The target is UPF0352 protein SAMN02745724_03613 from Alteromonadales: MPILSKYTNKEVETIIDELIGVLSKHKAPVDLSLMCLGNAITHIVKEHVPEPQRAELTKNFANVLTQSVK

The starting nanobody, numbered sequentially along its chain: QVQLQESGGGLEQPGGSLRLSCATSGVTGFILLIGWYRQAPGKQRELVATFVSYYEIEYADFVEGRFTISRDNAKNTVYLQMNGLRPEDTAVYYCHALLFDFRRRTSDDYWGQGTQVTVSS

Every structure and binding outcome here is a computer prediction, not a measurement.

## Trial 1: T28Y

What does T28Y do to binding? It brings a large predicted reduction. The binder's T28, in CDR1, only grazes target V64. With the bulkier tyrosine, the nanobody cannot be placed reliably, so there are no new contacts to explain the loss. The starting design remains the baseline.

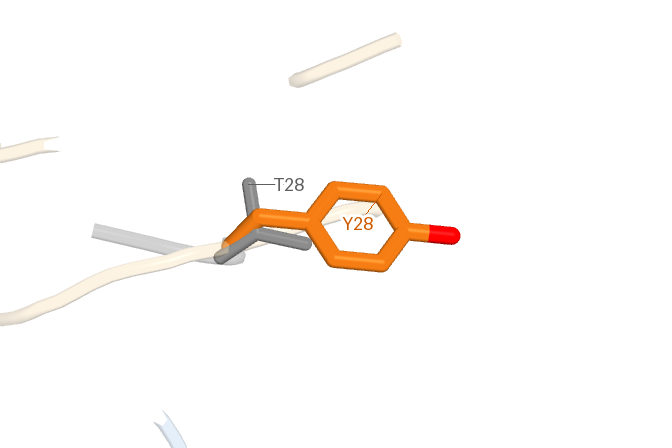
T28Y laid onto the earlier pose, with the old side chain gray, the new one orange and no target residue (blue in close-ups) near enough to draw. In every panel, a dashed line is a polar contact in that particular model; some don't hold up in repeat predictions, and the text doesn't count them.

## Trial 2: F100I

Is F100I a help, a hindrance or neither? A major hindrance, as modelled. F100 in the binder's CDR3 rests against target V12, and the isoleucine variant has no dependable pose. Both residues are hydrophobic, so the ring's reach or flat shape may be what matters.

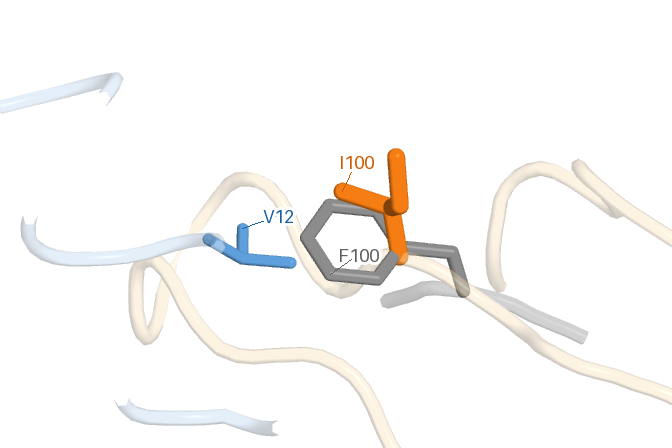
F100I beside target V12.

## Trial 3: L32F

With L32F, does the binder hold on any differently? Yes, its predicted hold is far weaker. L32 in CDR1 brushes target K6 and Y7, while phenylalanine leaves the complex uncertain. There may be too little room for a rigid ring beside this target loop.

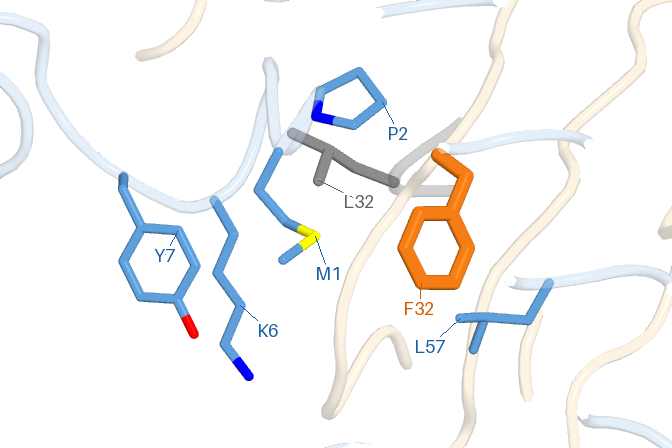
L32F with target residues including K6, Y7 and L57.

## Trial 4: G29F

Would G29F improve on the baseline? No, it is a large predicted setback. G29 in CDR1 makes faint contact with target N60 and V64. Adding a ring yields no trustworthy arrangement of the two proteins, and the cause stays open.

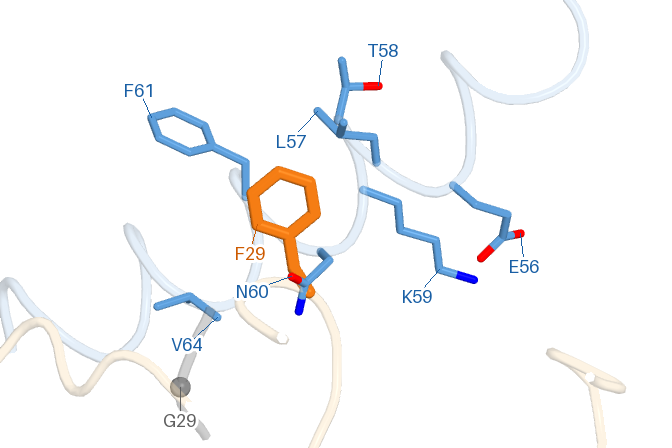
G29F laid onto the earlier pose, near target N60, F61 and V64.

## Trial 5: L98D

What is the binding outcome of L98D? A predicted improvement. L98 in CDR3 only skims target L4, S5 and K6, whereas aspartate sits against S5 and hydrogen-bonds to the K6 backbone. Loops often leave backbone groups exposed, which may be why a polar side chain suits this spot.

Elsewhere, binder L33 meets target K6, binder F102 meets target S68, and binder S107 gains a backbone hydrogen bond to target N9. Binder Y54 loses its hydrogen bond to target N60. L98D joins the baseline.

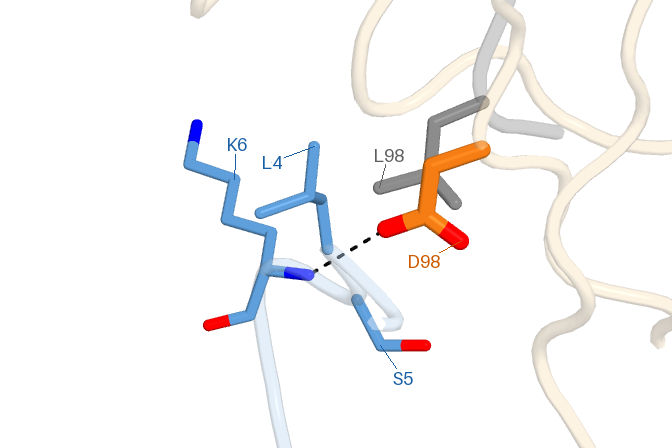
L98D beside target L4, S5 and K6.

## Trial 6: V52I

Does V52I help or hinder? Neither, really: predicted binding is about the same. Valine and isoleucine at this CDR2 position both make a backbone hydrogen bond to target K6, which presumably has little use for an extra carbon. The baseline keeps valine.

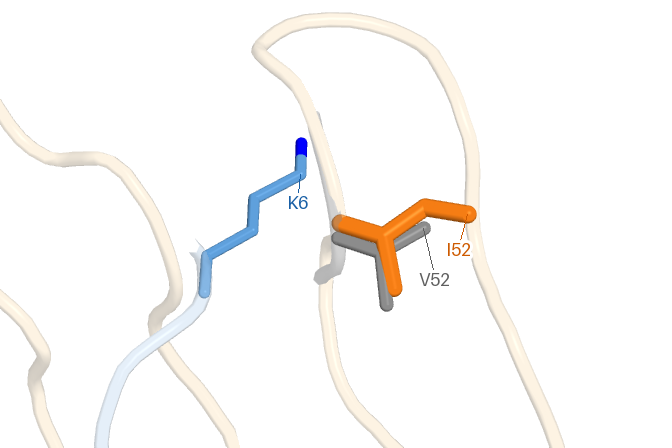
V52I next to target K6.

## Trial 7: G29A/R105T

Does G29A/R105T change the binder's grip? Yes, it is predicted to loosen. Binder A29 grazes target V64, just as glycine does. In CDR3, R105 lies against target I16 and forms a salt bridge with D17; threonine touches E13 and I16 but has no charge to pair with D17.

The lost bridge is a plausible cause, though the mutations come together and other contacts shift too, including loss of the bond from binder S107 to target N9. Neither mutation is kept.

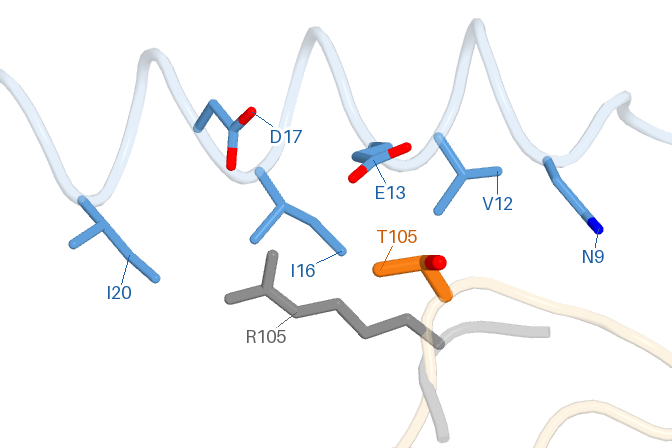
R105T with target residues including E13, I16 and D17.

## Trial 8: Y54H

Would switching to Y54H be an advance? No, it is modelled as a lateral move. Y54 in CDR2 leans on target E56 and L57, while histidine contacts L57 and hydrogen-bonds to N60. Binder I31 also gains a backbone bond to N60, but binder V52 and Y55 lose their bonds to target K6 and H48. The changes may simply cancel, and tyrosine stays.

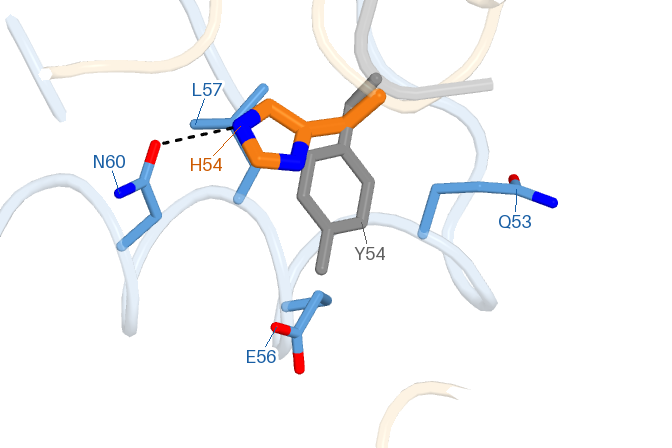
Y54H among target Q53, E56, L57 and N60.

## Trial 9: S107L/D109R

How does binding respond to S107L/D109R? It is predicted to improve. In CDR3, L107 keeps serine's backbone hydrogen bond to target N9 and adds packing along Y7, T8 and N9. Binder D109 touches target L4 and hydrogen-bonds to S5, whereas arginine only brushes them. Binder Y37 also gains contact with target I3, and binder F100 with target I16.

Leucine's larger nonpolar surface looks useful, but this trial alone cannot divide the credit. Both mutations enter the baseline alongside L98D.

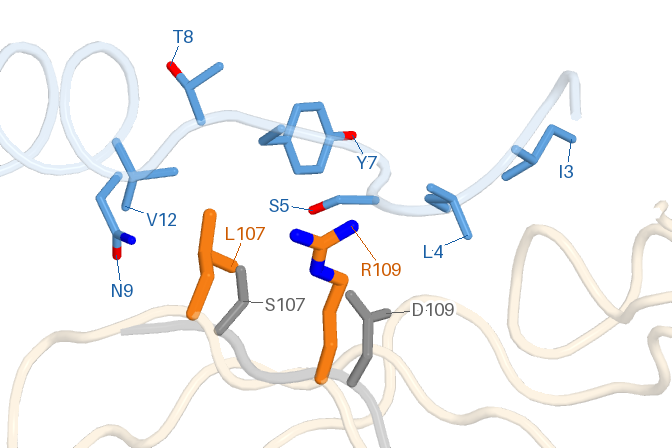
S107L/D109R with target residues including L4, S5, Y7, T8 and N9.

## Trial 10: D108E

What is the verdict on D108E? Neither help nor hindrance, by prediction. This CDR3 position keeps its negative charge and has no lasting contact with the target either way. Binder R103 loses a hydrogen bond to the target's S68 backbone at little apparent cost. The baseline retains D108.

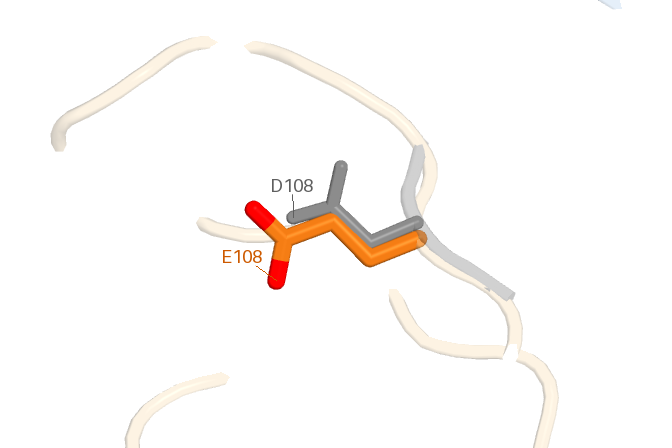
D108E, with no target residue close enough to draw.

## Trial 11: F30P

If F30P goes in, does the hold change? Yes, the modelled hold weakens sharply. F30 in CDR1 nestles against target L57 and F61, a hydrophobic helical patch, and the proline variant cannot be positioned with confidence. Proline removes the aromatic ring and restricts the backbone, and either change could be responsible.

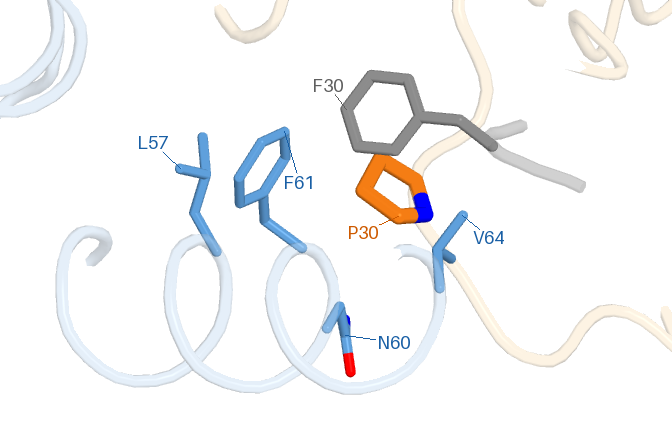
F30P near target L57, N60, F61 and V64.

## Trial 12: F102I

Would F102I make a better binder? No, the prediction is a severe setback. F102 in CDR3 spans target F61, V64, L65 and S68. Isoleucine keeps V64 and S68 but loses F61 and L65, while binder F30 trades target L57 for V64. A shorter, branched side chain seems unable to cover this helix face as the ring does.

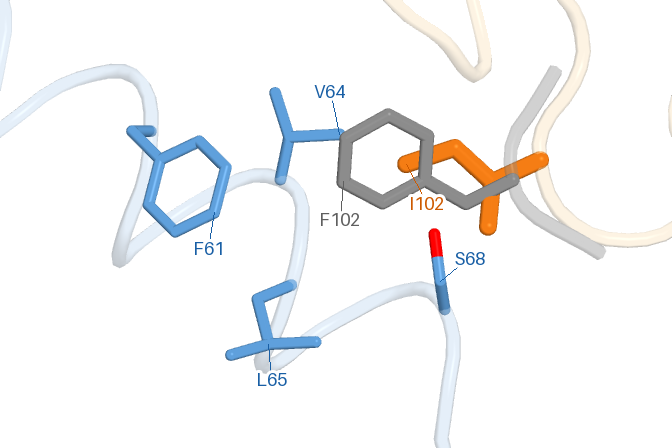
F102I with target F61, V64, L65 and S68.

## Trial 13: R105W

What happens to binding with R105W? A steep predicted drop. Binder R105 offers a flexible stalk to target I16 and a positive tip to D17. Tryptophan is bulky and neutral, and gives no reliable pose. Together with the threonine variant, this suggests that the charge pairing matters.

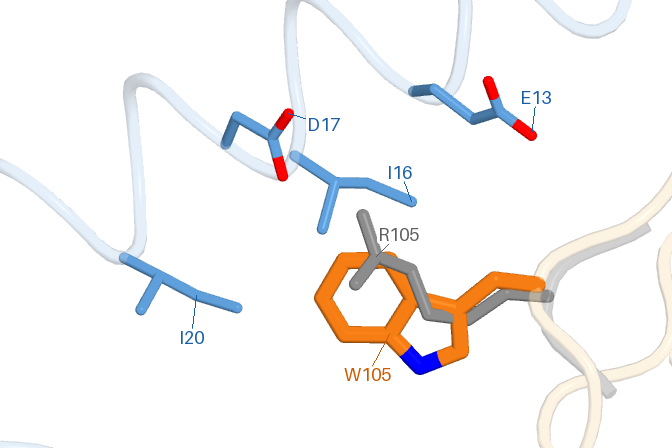
R105W near target E13, I16, D17 and I20.

## Trial 14: G29W

Is G29W a help, a hindrance or neither? A big help, according to the prediction. Like glycine, binder W29 only grazes target V64. The gains appear next door in CDR1, where V27 meets target Q67 and T28 meets Q67 and S68. Meanwhile, binder F30, Y37 and F102 lose contact with target L57, I3 and L65, respectively.

Tryptophan may settle CDR1 differently against the helix. Bulk alone is no explanation, since G29F fares so poorly in the starting design, and the contacts do not account for that difference. G29W joins the baseline.

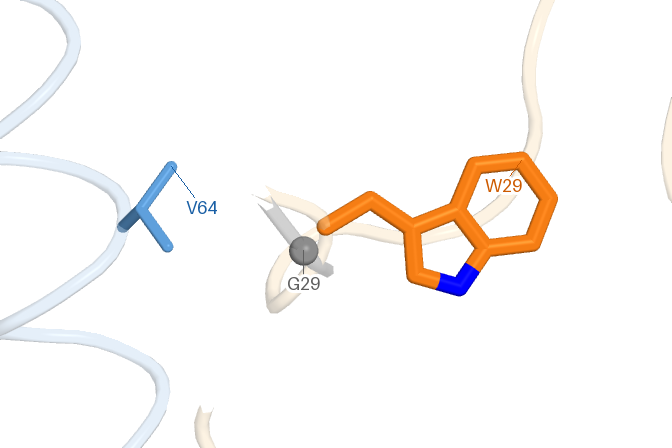
G29W beside target V64.

## Trial 15: R109F

Does the binder hold on differently with R109F? Yes, it is expected to lose much of its hold. In the current baseline, binder R109 lies against target S5 and hydrogen-bonds to the Y7 backbone. Phenylalanine keeps the S5 contact, but its ring cannot donate that bond, a likely reason for the decline. Binder Y54 also loses a bond to the target's E56 backbone.

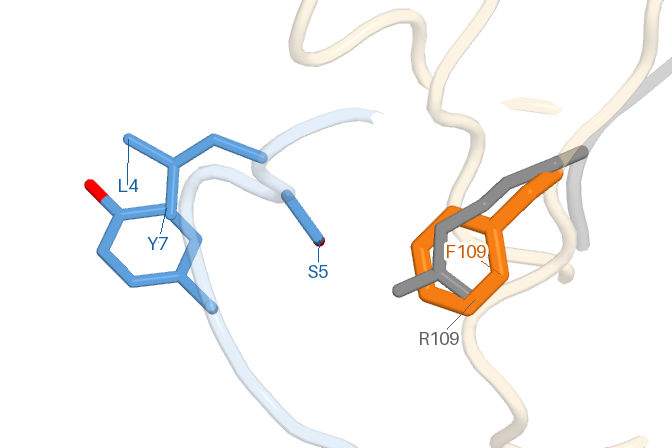
R109F with target L4, S5 and Y7.

## Trial 16: Y55M

Would Y55M beat the baseline? No, computed binding is far worse. Y55 in CDR2 rests on target V49, P50 and Q53, where a loop meets a helix. With methionine, the binder's placement becomes uncertain. Aromatic rings often stack well on proline, and a flexible chain may be a poor substitute.

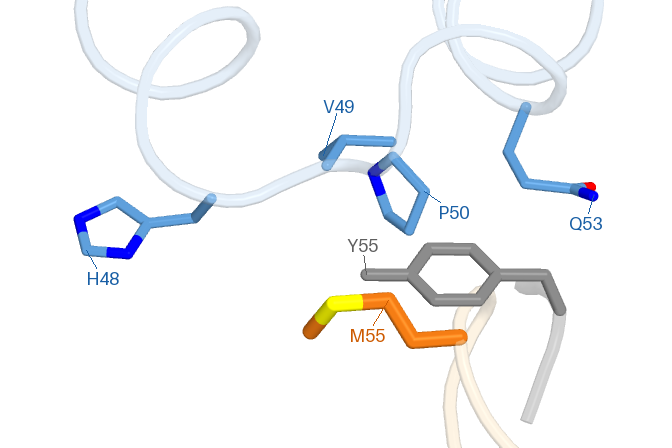
Y55M laid onto the earlier pose, beside target H48, V49, P50 and Q53.

## Trial 17: L33F

What is the effect of L33F? A large reduction in predicted binding. L33 in CDR1 runs along target I3, L4, S5 and K6, but phenylalanine retains only I3 and K6. Binder V52 and D98 lose their hydrogen bonds to K6, although D98 gains one to S5. The larger ring probably nudges the target loop out of line with its partners.

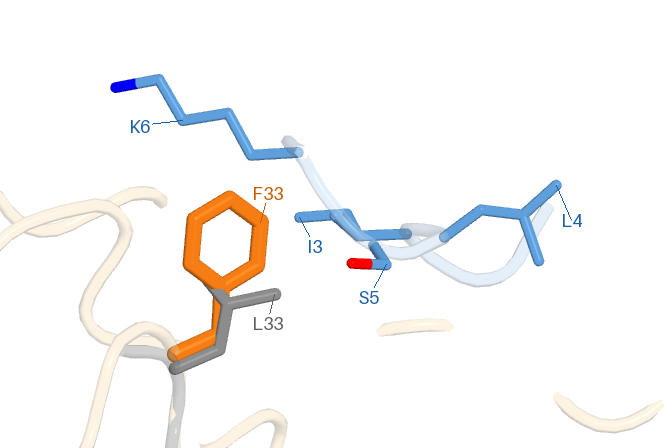
L33F alongside target I3, L4, S5 and K6.

## Trial 18: L107S

Does L107S help or hinder? It is predicted to hinder greatly. Restoring the binder's original serine preserves the backbone bond to target N9 and adds a side-chain bond there, but gives up the packing along Y7, T8 and N9. Some CDR1 contacts with target Q67 and S68 go as well.

This reversal isolates position 107 and supports a real contribution from leucine, whose packing seems worth more than the extra hydrogen bond. L107 stays.

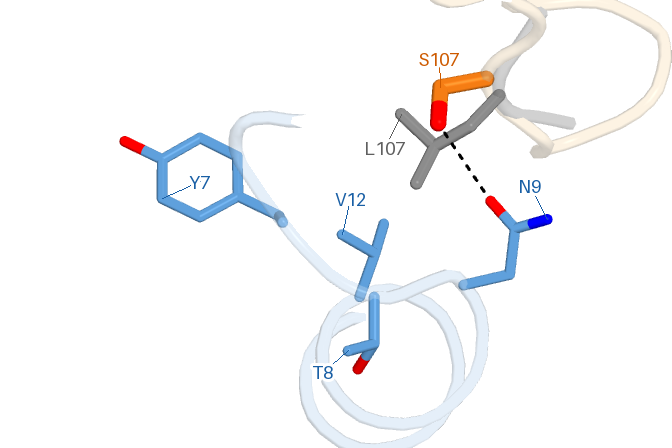
L107S with target Y7, T8, N9 and V12.

## Trial 19: F30I/S53N

Does F30I/S53N alter the grip? Yes, the modelled grip is much weaker. Binder F30 contacts target F61, while isoleucine meets V64 instead. In CDR2, serine and asparagine at position 53 both just skim target K6. Binder Y54, F100 and R103 also lose packing against target N60, I16 and S68, respectively.

Losing the contact between aromatic rings would fit the F30P result, though S53N cannot be ruled out. Neither mutation is carried forward.

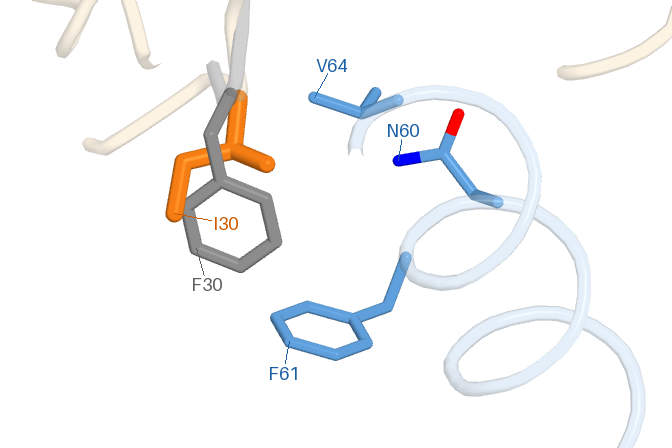
F30I near target N60, F61 and V64.

## What this target wants

The best design overall carries G29W/L98D/S107L/D109R, has a confidently modelled interface and is predicted to bind far better than the start: QVQLQESGGGLEQPGGSLRLSCATSGVTWFILLIGWYRQAPGKQRELVATFVSYYEIEYADFVEGRFTISRDNAKNTVYLQMNGLRPEDTAVYYCHADLFDFRRRTLDRYWGQGTQVTVSS

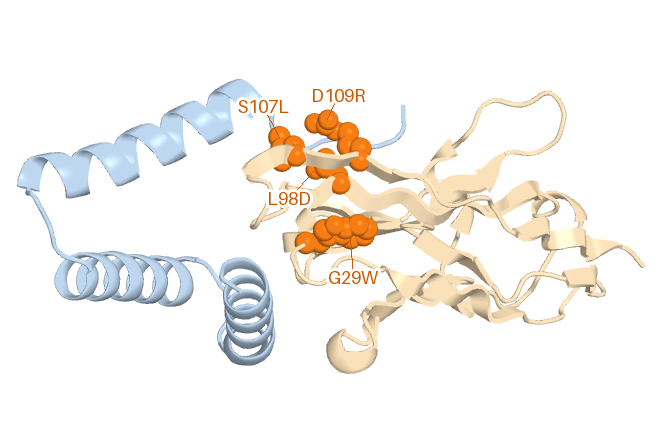
The final complex, with the target pale blue, the binder pale orange and the side chains that differ from the start as orange spheres.

Against the target's helices, the predictions favor aromatic binder residues: F30 on target F61, F102 on F61 and V64, F100 on V12 and I16, and Y55 by P50 and Q53. They also favor a long, positive side chain at binder position 105 to pair with target D17. At binder position 29 they favor tryptophan specifically, perhaps for its effect on its CDR1 neighbors.

Along the target's N-terminal loop, they favor leucines at binder positions 32, 33 and 107 for packing, with polar side chains such as D98 and R109 to bond to the target's backbone. Binder positions 52, 54 and 108 tolerate the similar residues tried, without a predicted gain.

The predictions argue against trading the key rings for non-aromatic side chains, removing the charge at 105, shrinking L107 to serine, or introducing tyrosine at 28 or phenylalanine at 29, 32, 33 or 109.